The target is a PepSY domain-containing protein from Cardiobacterium.

Target sequence: MRKILLSTLAAALTAGAAFAEVPLKALQDLPKDAYIPAGVTFIEGADDETGGVDFTVQSSGKLADIAADIQAKAQERGWTEAANEVGEDSAKFEYKKMNGNELEYSINYVLLPEGGKTQIEVVFLDERK

Starting binder: SEQARRQRYIREKAIEIVEANPDRFGLDVPELKLALDLLFSPDSDPEFAEPNLRLIARYYVDDPEKAAELYAMLLRIIQ

The predicted pose of the binder on its target:
């Protein structure tokens, strides 16, 4: 467990600063339910410790191929598609994992070009906890 | 639809805030406007409005304190 993170959060609350997120360091720190395309580089991420995780990874693959991969994996996982926007130089996907009528988690993907690569920005919200 | 109308309203107000405050948040204004157009499209689910604002503030504003400030301003729009 990250003792530094607990003491940092306690100090922030004592000082009245309650909005600090816990920085994430690597791909293994990311939520297991958040599909991440293979072969990406971890750029940055943060955990708000309430079930919300936002992170950025980067792929040398083409945006269209990555978008198609994410859509295929979302279908394989049985995610409900809440939004799908695919443009010339961008893509966005909003998905929900349902258990019957109950929302288990949601995940938002944003794909943008970045210096000949594809930046993938993700927000994962765990509604189970 | 009601969702499309709400998303258009949020997008228009967010762009107004960014354009009125070009130096306040240290923003890359053209890139931020692209993100706003994408994230608040008519097809977006309103339940994703807050996560979309979080992405904008987190990844398009360099200064964490300014990012939190922008997030708070934009969050009041969706209320």
């Amino acid at each position: 467990m990250r003792k530094i993170l607990l003491s940092t959060l306690a100090a922030a609350l004592t000082a009245g600063a309650a909005f600090a997120e816990v920085p994430l360091k690597a791909l293994q720190d990311l939520p297991k339910d958040a599909y991440i395309p293979a072969g990406v580089t971890f750029i940055e991420g943060a955990d708000d410790e309430t079930g919300g995780v936002d992170f950025t990874v980067q792929s040398s693959g083409k945006l269209a191929d990555i978008a198609a991969d994410i859509q295929a994996k979302a279908q394989e996982r049985g995610w409900t598609e809440a939004a799908n926007e695919v443009g010339e130089d961008s893509a966005k996907f909003e998905y929900k994992k349902m258990n019957g009528n109950e929302l288990e988690y949601s995940i938002n993907y944003v794909l943008l070009p970045e210096g000949g690569k594809t930046q993938i920005e993700v927000v994962f919200l765990d509604e189970r906890k | 639809s009601e969702q499309a109308r709400r998303q258009r309203y949020i997008r228009e107000k967010a762009i107004e805030i960014v354009e009125a405050n070009p130096d306040r948040f240290g923003l890359d204004v053209p890139e931020l406007k692209l993100a706003l157009d994408l994230l608040f499209s008519p097809d977006s689910d309103p339940e994703f409005a807050e996560p979309n604002l979080r992405l904008i503030a987190r990844y398009y504003v360099d200064d964490p304190e300014k990012a939190a400030e922008l997030y708070a301003m934009l969050l009041r729009i969706i209320q």

All structures and binding outcomes here are computed predictions, not laboratory measurements.

We begin with two swaps in the binder, Asp43Glu and Arg54Gln. Asp43 sits in a loop near the target's like-charged Glu85, while Arg54, on helix 3, forms salt bridges with the target's Glu21, Asp48 and Asp54. Predicted binding with this pair worsens sharply, and no reliable pose emerges. Removing a positive charge from that acidic cluster is a plausible cause, though the swaps are not tested separately.

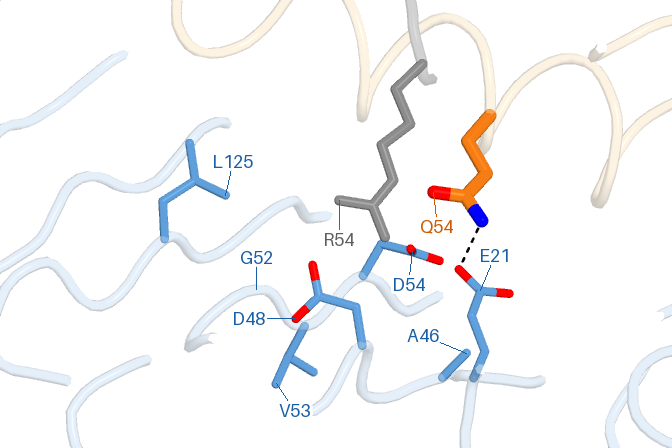
Arg54Gln near the target's Glu21, Asp48 and Asp54, with the old side chain gray, the new one orange and target residues blue. Each close-up shows one of several predicted models, with close polar atoms joined by dashes; the discussion ignores those that don't recur across predictions.

Next come Phe48Leu and Tyr59Leu, both on helix 3. Phe48 rests on the target's Glu94, Lys96, Ser106 and Asn108. Tyr59 lies against target residues including Glu44 and Thr56, and hydrogen-bonds to the backbone of Asp54 and Phe55. This binder is predicted to fall far short of the working design, still our starting sequence. Its placement is uncertain, but leucine probably covers less surface than either ring, and its side chain cannot hydrogen-bond.

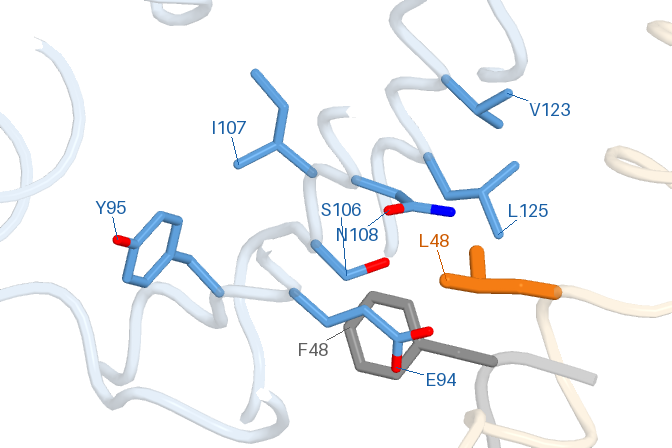
Phe48Leu beside the target's Glu94, Ser106 and Asn108.

Now take Arg58Asn and Tyr60Phe. Arg58 pairs with the target's Glu44 and Asp54, and Tyr60 hydrogen-bonds to its Glu121. Modelled binding after these swaps is much weaker, with no convincing pose. One removes a charge and the other a hydroxyl, so either could deprive an acidic target residue of its partner.

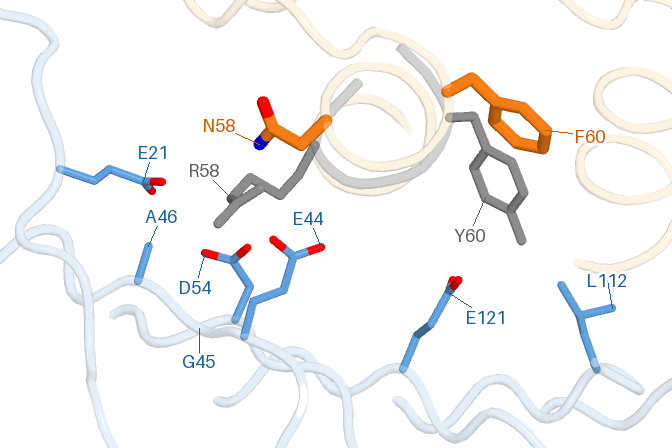
Arg58Asn and Tyr60Phe, overlaid on the earlier pose, near the target's Glu44, Asp54 and Glu121.

The fourth trial combines Leu39Asp and Ser44Asp. Leu39, on helix 2, makes a backbone hydrogen bond to the target's Lys92, and Ser44, in the following loop, bonds to Lys92 and Glu94. Computed binding deteriorates greatly, and the binder finds no clear position. The added negative charges may be unwelcome near the target's Glu85 and Glu94.

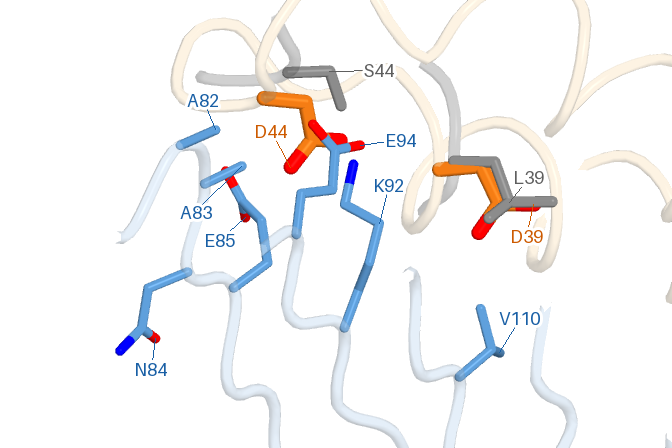
Leu39Asp and Ser44Asp, overlaid on the earlier pose, near the target's Glu85, Lys92 and Glu94.

With Arg58Ile and Tyr60Lys, we return to the binder residues that engage the target's Glu44, Asp54 and Glu121. This version underperforms the working design in the prediction, again without a trustworthy pose. Lysine could in principle pair with Glu121, but apparently does not make up for losing both the arginine and the tyrosine.

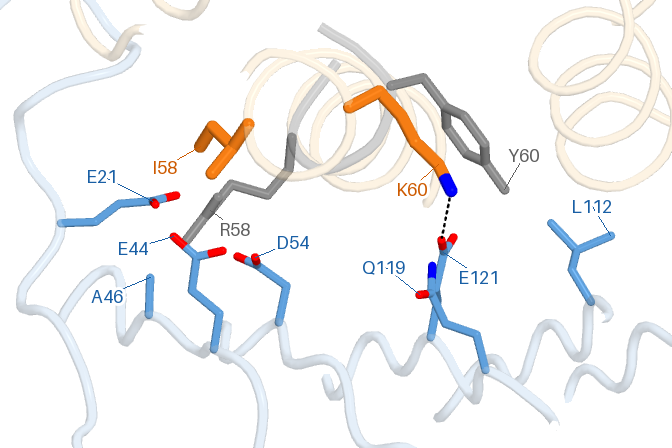
Arg58Ile and Tyr60Lys near the target's Glu44, Asp54 and Glu121.

Consider Glu31Arg, at a helix 2 position with no consistent target contact. Predicted binding after this swap is much stronger, and it becomes the working design. Arg31 forms a salt bridge with the target's Glu114 and a hydrogen bond to the backbone of Pro113. The pose also shifts, bringing binder Leu34 onto the target's Leu112 and drawing binder Glu47 away from Lys96. Reversing the charge seems to create a new anchor on this acidic surface.

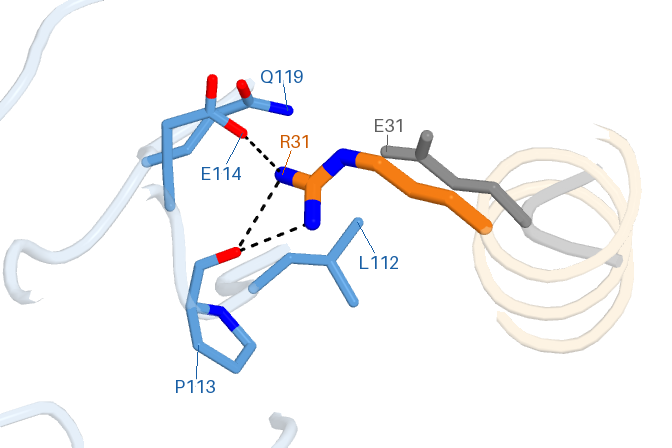
Glu31Arg beside the target's Pro113 and Glu114.

From there we try Arg31Tyr and Tyr71Phe. Arg31 holds the target's Pro113 and Glu114, while Tyr71, on helix 4, leans on its Phe19. Expected binding worsens. Tyr31 keeps the backbone bond and touches the target's Arg2 and Leu112, and Phe71 still meets Phe19. The missing salt bridge is the likeliest cause, though the lost hydroxyl at 71 could contribute.

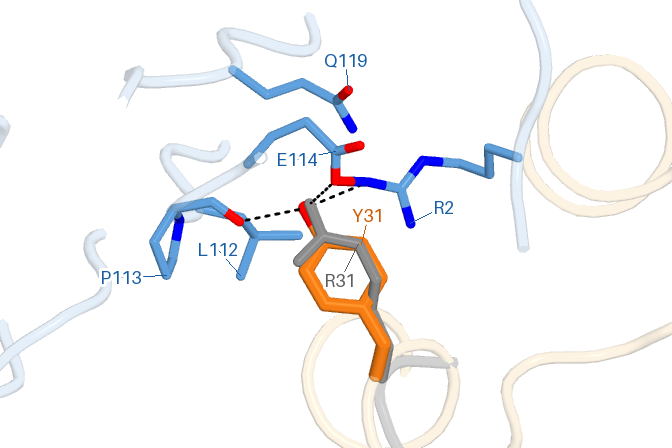
Arg31Tyr among the target's Arg2, Leu112, Pro113 and Glu114.

Leu34Val and Leu39Val shorten two helix 2 side chains, which now contact the target's Leu112 and Val110, respectively. The resulting binder is predicted to outperform the working design, and both swaps carry forward. Val34 still reaches Leu112, while Val39 only grazes Lys92 and Val110. Binder Leu38 gains contact with the target's Glu85 and Ala91, and binder Asn52 bonds to Asn108. Smaller side chains may let their neighbors settle more snugly.

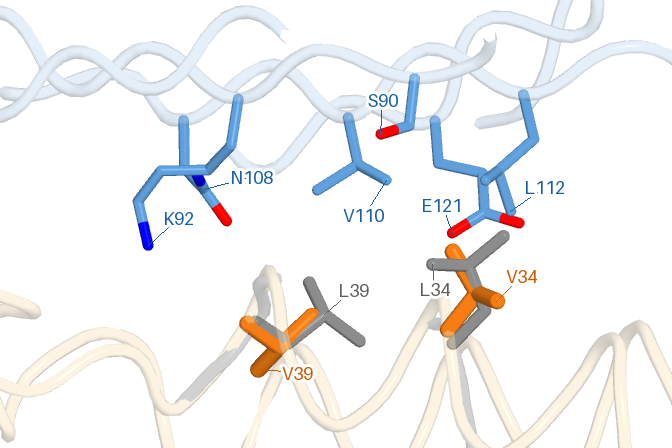
Leu34Val and Leu39Val near the target's Lys92, Val110 and Leu112.

Glu47Arg changes a helix 3 residue that touches the target's Leu125 and sits near its like-charged Glu127. Modelled binding afterward is about the same, so Glu47 stays. Arginine pairs with Glu127 and bonds to Ser106, but it also approaches the target's positive Lys96, which loses its salt bridge to binder Asp45. The gains and losses appear to cancel.

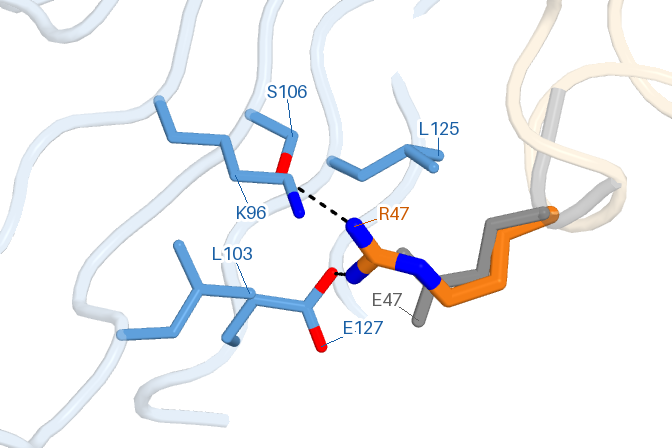
Glu47Arg among the target's Lys96, Ser106 and Glu127.

The tenth trial pairs Leu38Ala with Leu55Tyr. Leu38 nestles against the target's Glu85, Ser90 through Lys92, and Val110, while Leu55 lies on its Asp54 and Glu121. Predicted binding drops steeply, leaving no dependable pose. Alanine may leave a gap, tyrosine may crowd the interface, or both.

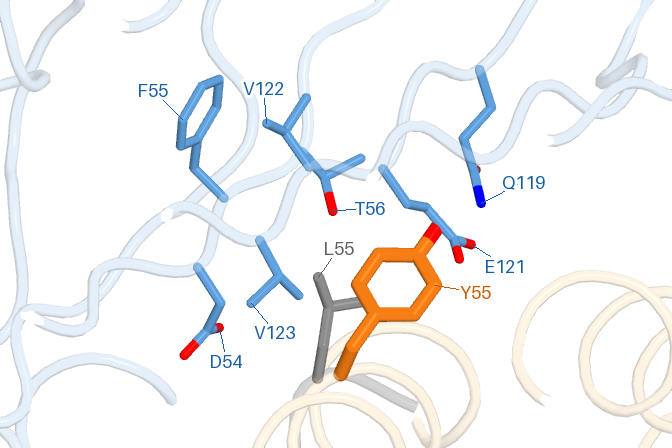
Leu55Tyr, overlaid on the earlier pose, near the target's Asp54, Glu121 and Val123.

Now we make Ala35Lys and Tyr59Arg. Ala35, on helix 2, just brushes the target's Leu112. Tyr59's contacts in this pose include packing against the target's Ile43, Glu44 and Thr56 and hydrogen bonds to Glu114 and Gln119. This binder surpasses the working design in computed binding and replaces it. Lys35 lies along Leu112 and pairs with Glu121, while Arg59 pairs with Glu44 and keeps the Thr56 and Gln119 contacts. Both add positive charge opposite acidic residues, which probably helps, though we cannot divide the credit.

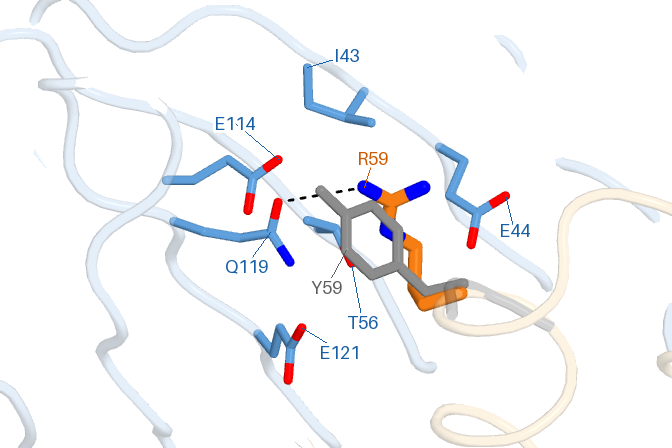
Tyr59Arg beside the target's Glu44, Thr56 and Gln119.

Next are Pro51Arg and Arg58Gln on helix 3. Pro51 rests on the target's Val123, and Arg58 touches its Phe19 and bridges to Glu21, Glu44 and Asp54. Expected binding after these swaps is weaker. Gln58 makes just a hydrogen bond to Glu21. Arg51 reaches the target's Leu125 and Asp48, but binder Arg54 loses its own bridge to Asp48. The new arginine thus seems to take over an existing interaction while those at 58 go unreplaced.

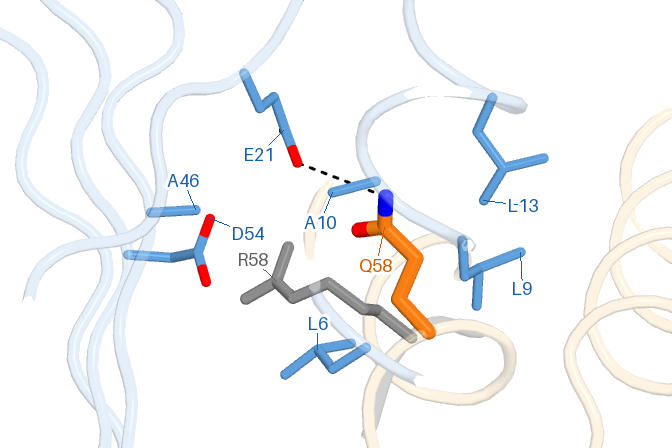
Arg58Gln near the target's Glu21 and Asp54.

Lys35Leu and Leu55Lys move a positive charge between binder helices. Lys35 engages the target's Leu112 and Glu121, and Leu55 lies against its Asp54 and Glu121. Predicted binding roughly holds, and the working design is unchanged. Leu35 gives up the salt bridge but contacts Val110 and Leu112. Lys55 pairs with the target's Glu44 and Asp54 and bonds to Thr56 and the Phe55 backbone. A gain at one site may offset a loss at the other.

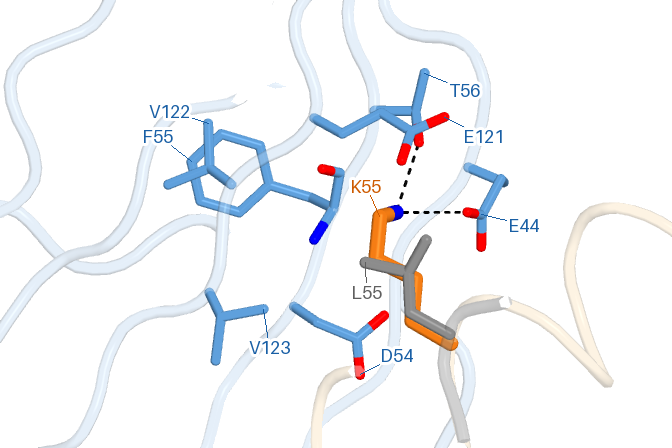
Leu55Lys among the target's Glu44, Asp54, Phe55 and Thr56.

We turn to Ala57Val and Pro64Tyr. Ala57 touches the target's Phe19, while Pro64, on helix 4, has no lasting contact. This binder is predicted to trail the working design. Val57 keeps the Phe19 contact and Tyr64 reaches Ala15 and Phe19, but binder Arg58 and Ala67 both lose touch with that ring. The extra bulk may disturb the way Phe19 is cradled.

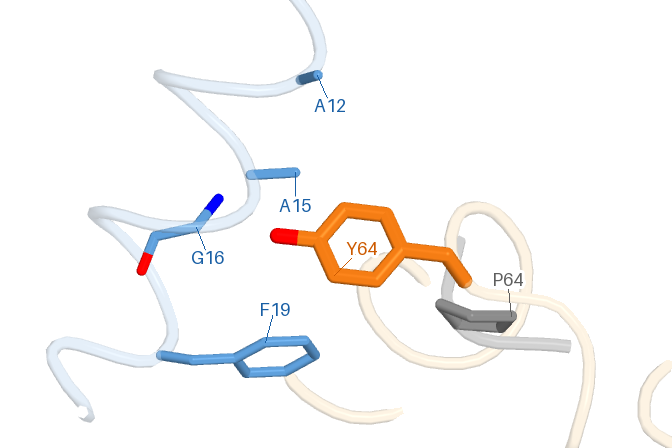
Pro64Tyr near the target's Ala15 and Phe19.

Leu38Thr alters a binder residue that packs against the target's Ala91 and Lys92 and makes a backbone hydrogen bond to Lys92. Modelled binding after this swap is weaker. Threonine preserves both interactions with Lys92 but no longer reaches Ala91. Together with the earlier alanine variant, this suggests the position needs a larger nonpolar side chain.

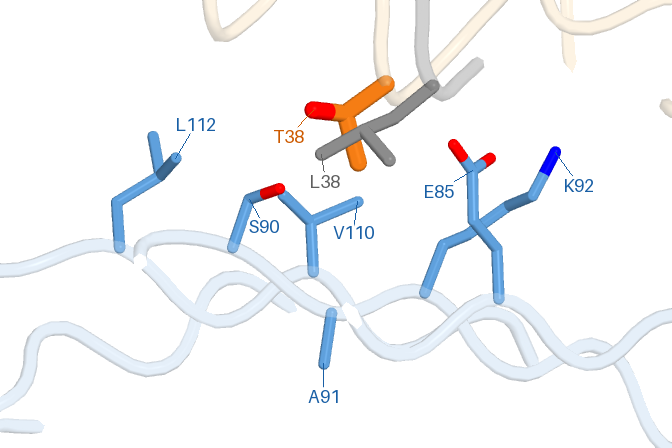
Leu38Thr beside the target's Ala91 and Lys92.

Pro30Glu and Leu53Phe, on helices 2 and 3, change residues that make no regular contact with the target. Computed binding stays about level, and neither swap is kept. The new side chains do not engage the target either, which probably explains the result despite a few shifted contacts elsewhere.

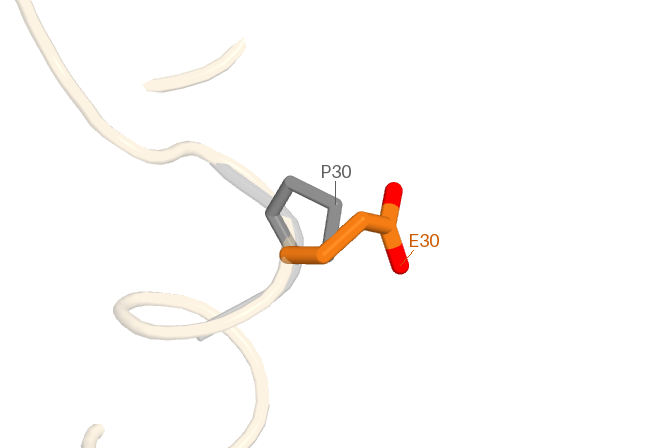
Pro30Glu, with no target residue close enough to draw.

Ala67Val and Ala68Tyr enlarge two helix 4 residues. Ala67 sits against the target's Phe19, and Ala68 lightly touches its Ala18 and Phe19. This binder is predicted to perform far below the working design. Tyr68 reaches the target's Leu13 and Phe19, but Val67 and binder Arg58 lose contact with Phe19. Again, larger side chains seem to disrupt the fit around that ring.

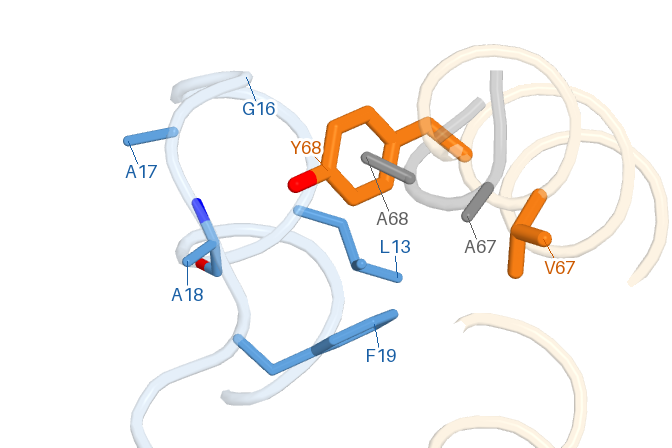
Ala67Val and Ala68Tyr near the target's Leu13, Ala18 and Phe19.

The best design overall carries Glu31Arg, Leu34Val, Ala35Lys, Leu39Val and Tyr59Arg. It is predicted to bind far better than the starting binder, with a confidently modelled interface.

Final binder: SEQARRQRYIREKAIEIVEANPDRFGLDVPRLKVKLDLVFSPDSDPEFAEPNLRLIARRYVDDPEKAAELYAMLLRIIQ

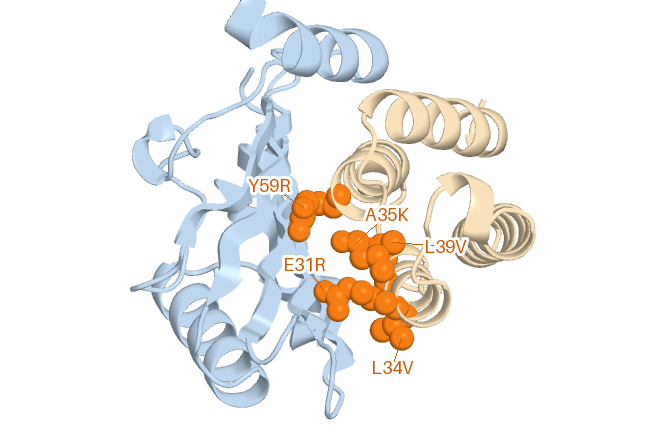
The final complex, with the target pale blue, the binder pale orange and the changed side chains as orange spheres.

So what does this target want? Above all, the predictions favor long, positive side chains facing its acidic residues. Binder Arg31, the clearest single gain, meets the target's Glu114. Binder Arg54, Arg58 and Arg59 together cover its Glu21, Glu44, Asp48 and Asp54, while Lys35 and Tyr60 share its Glu121.

Between these anchors, the predictions favor fitted packing. That means leucine at binder position 38 against the target's Ala91 and Lys92, phenylalanine at 48 across the strands around Asn108, and valines at 34 and 39. Around the target's Phe19, they favor alanines at 57, 67 and 68.

They argue against shrinking Leu38, removing the arginines, adding acids at 39 and 44, or crowding Phe19, although most of that evidence comes from paired swaps. Extra positive charge brings no predicted gain by the target's Lys96, and seems most useful where an acidic residue still has room for a partner.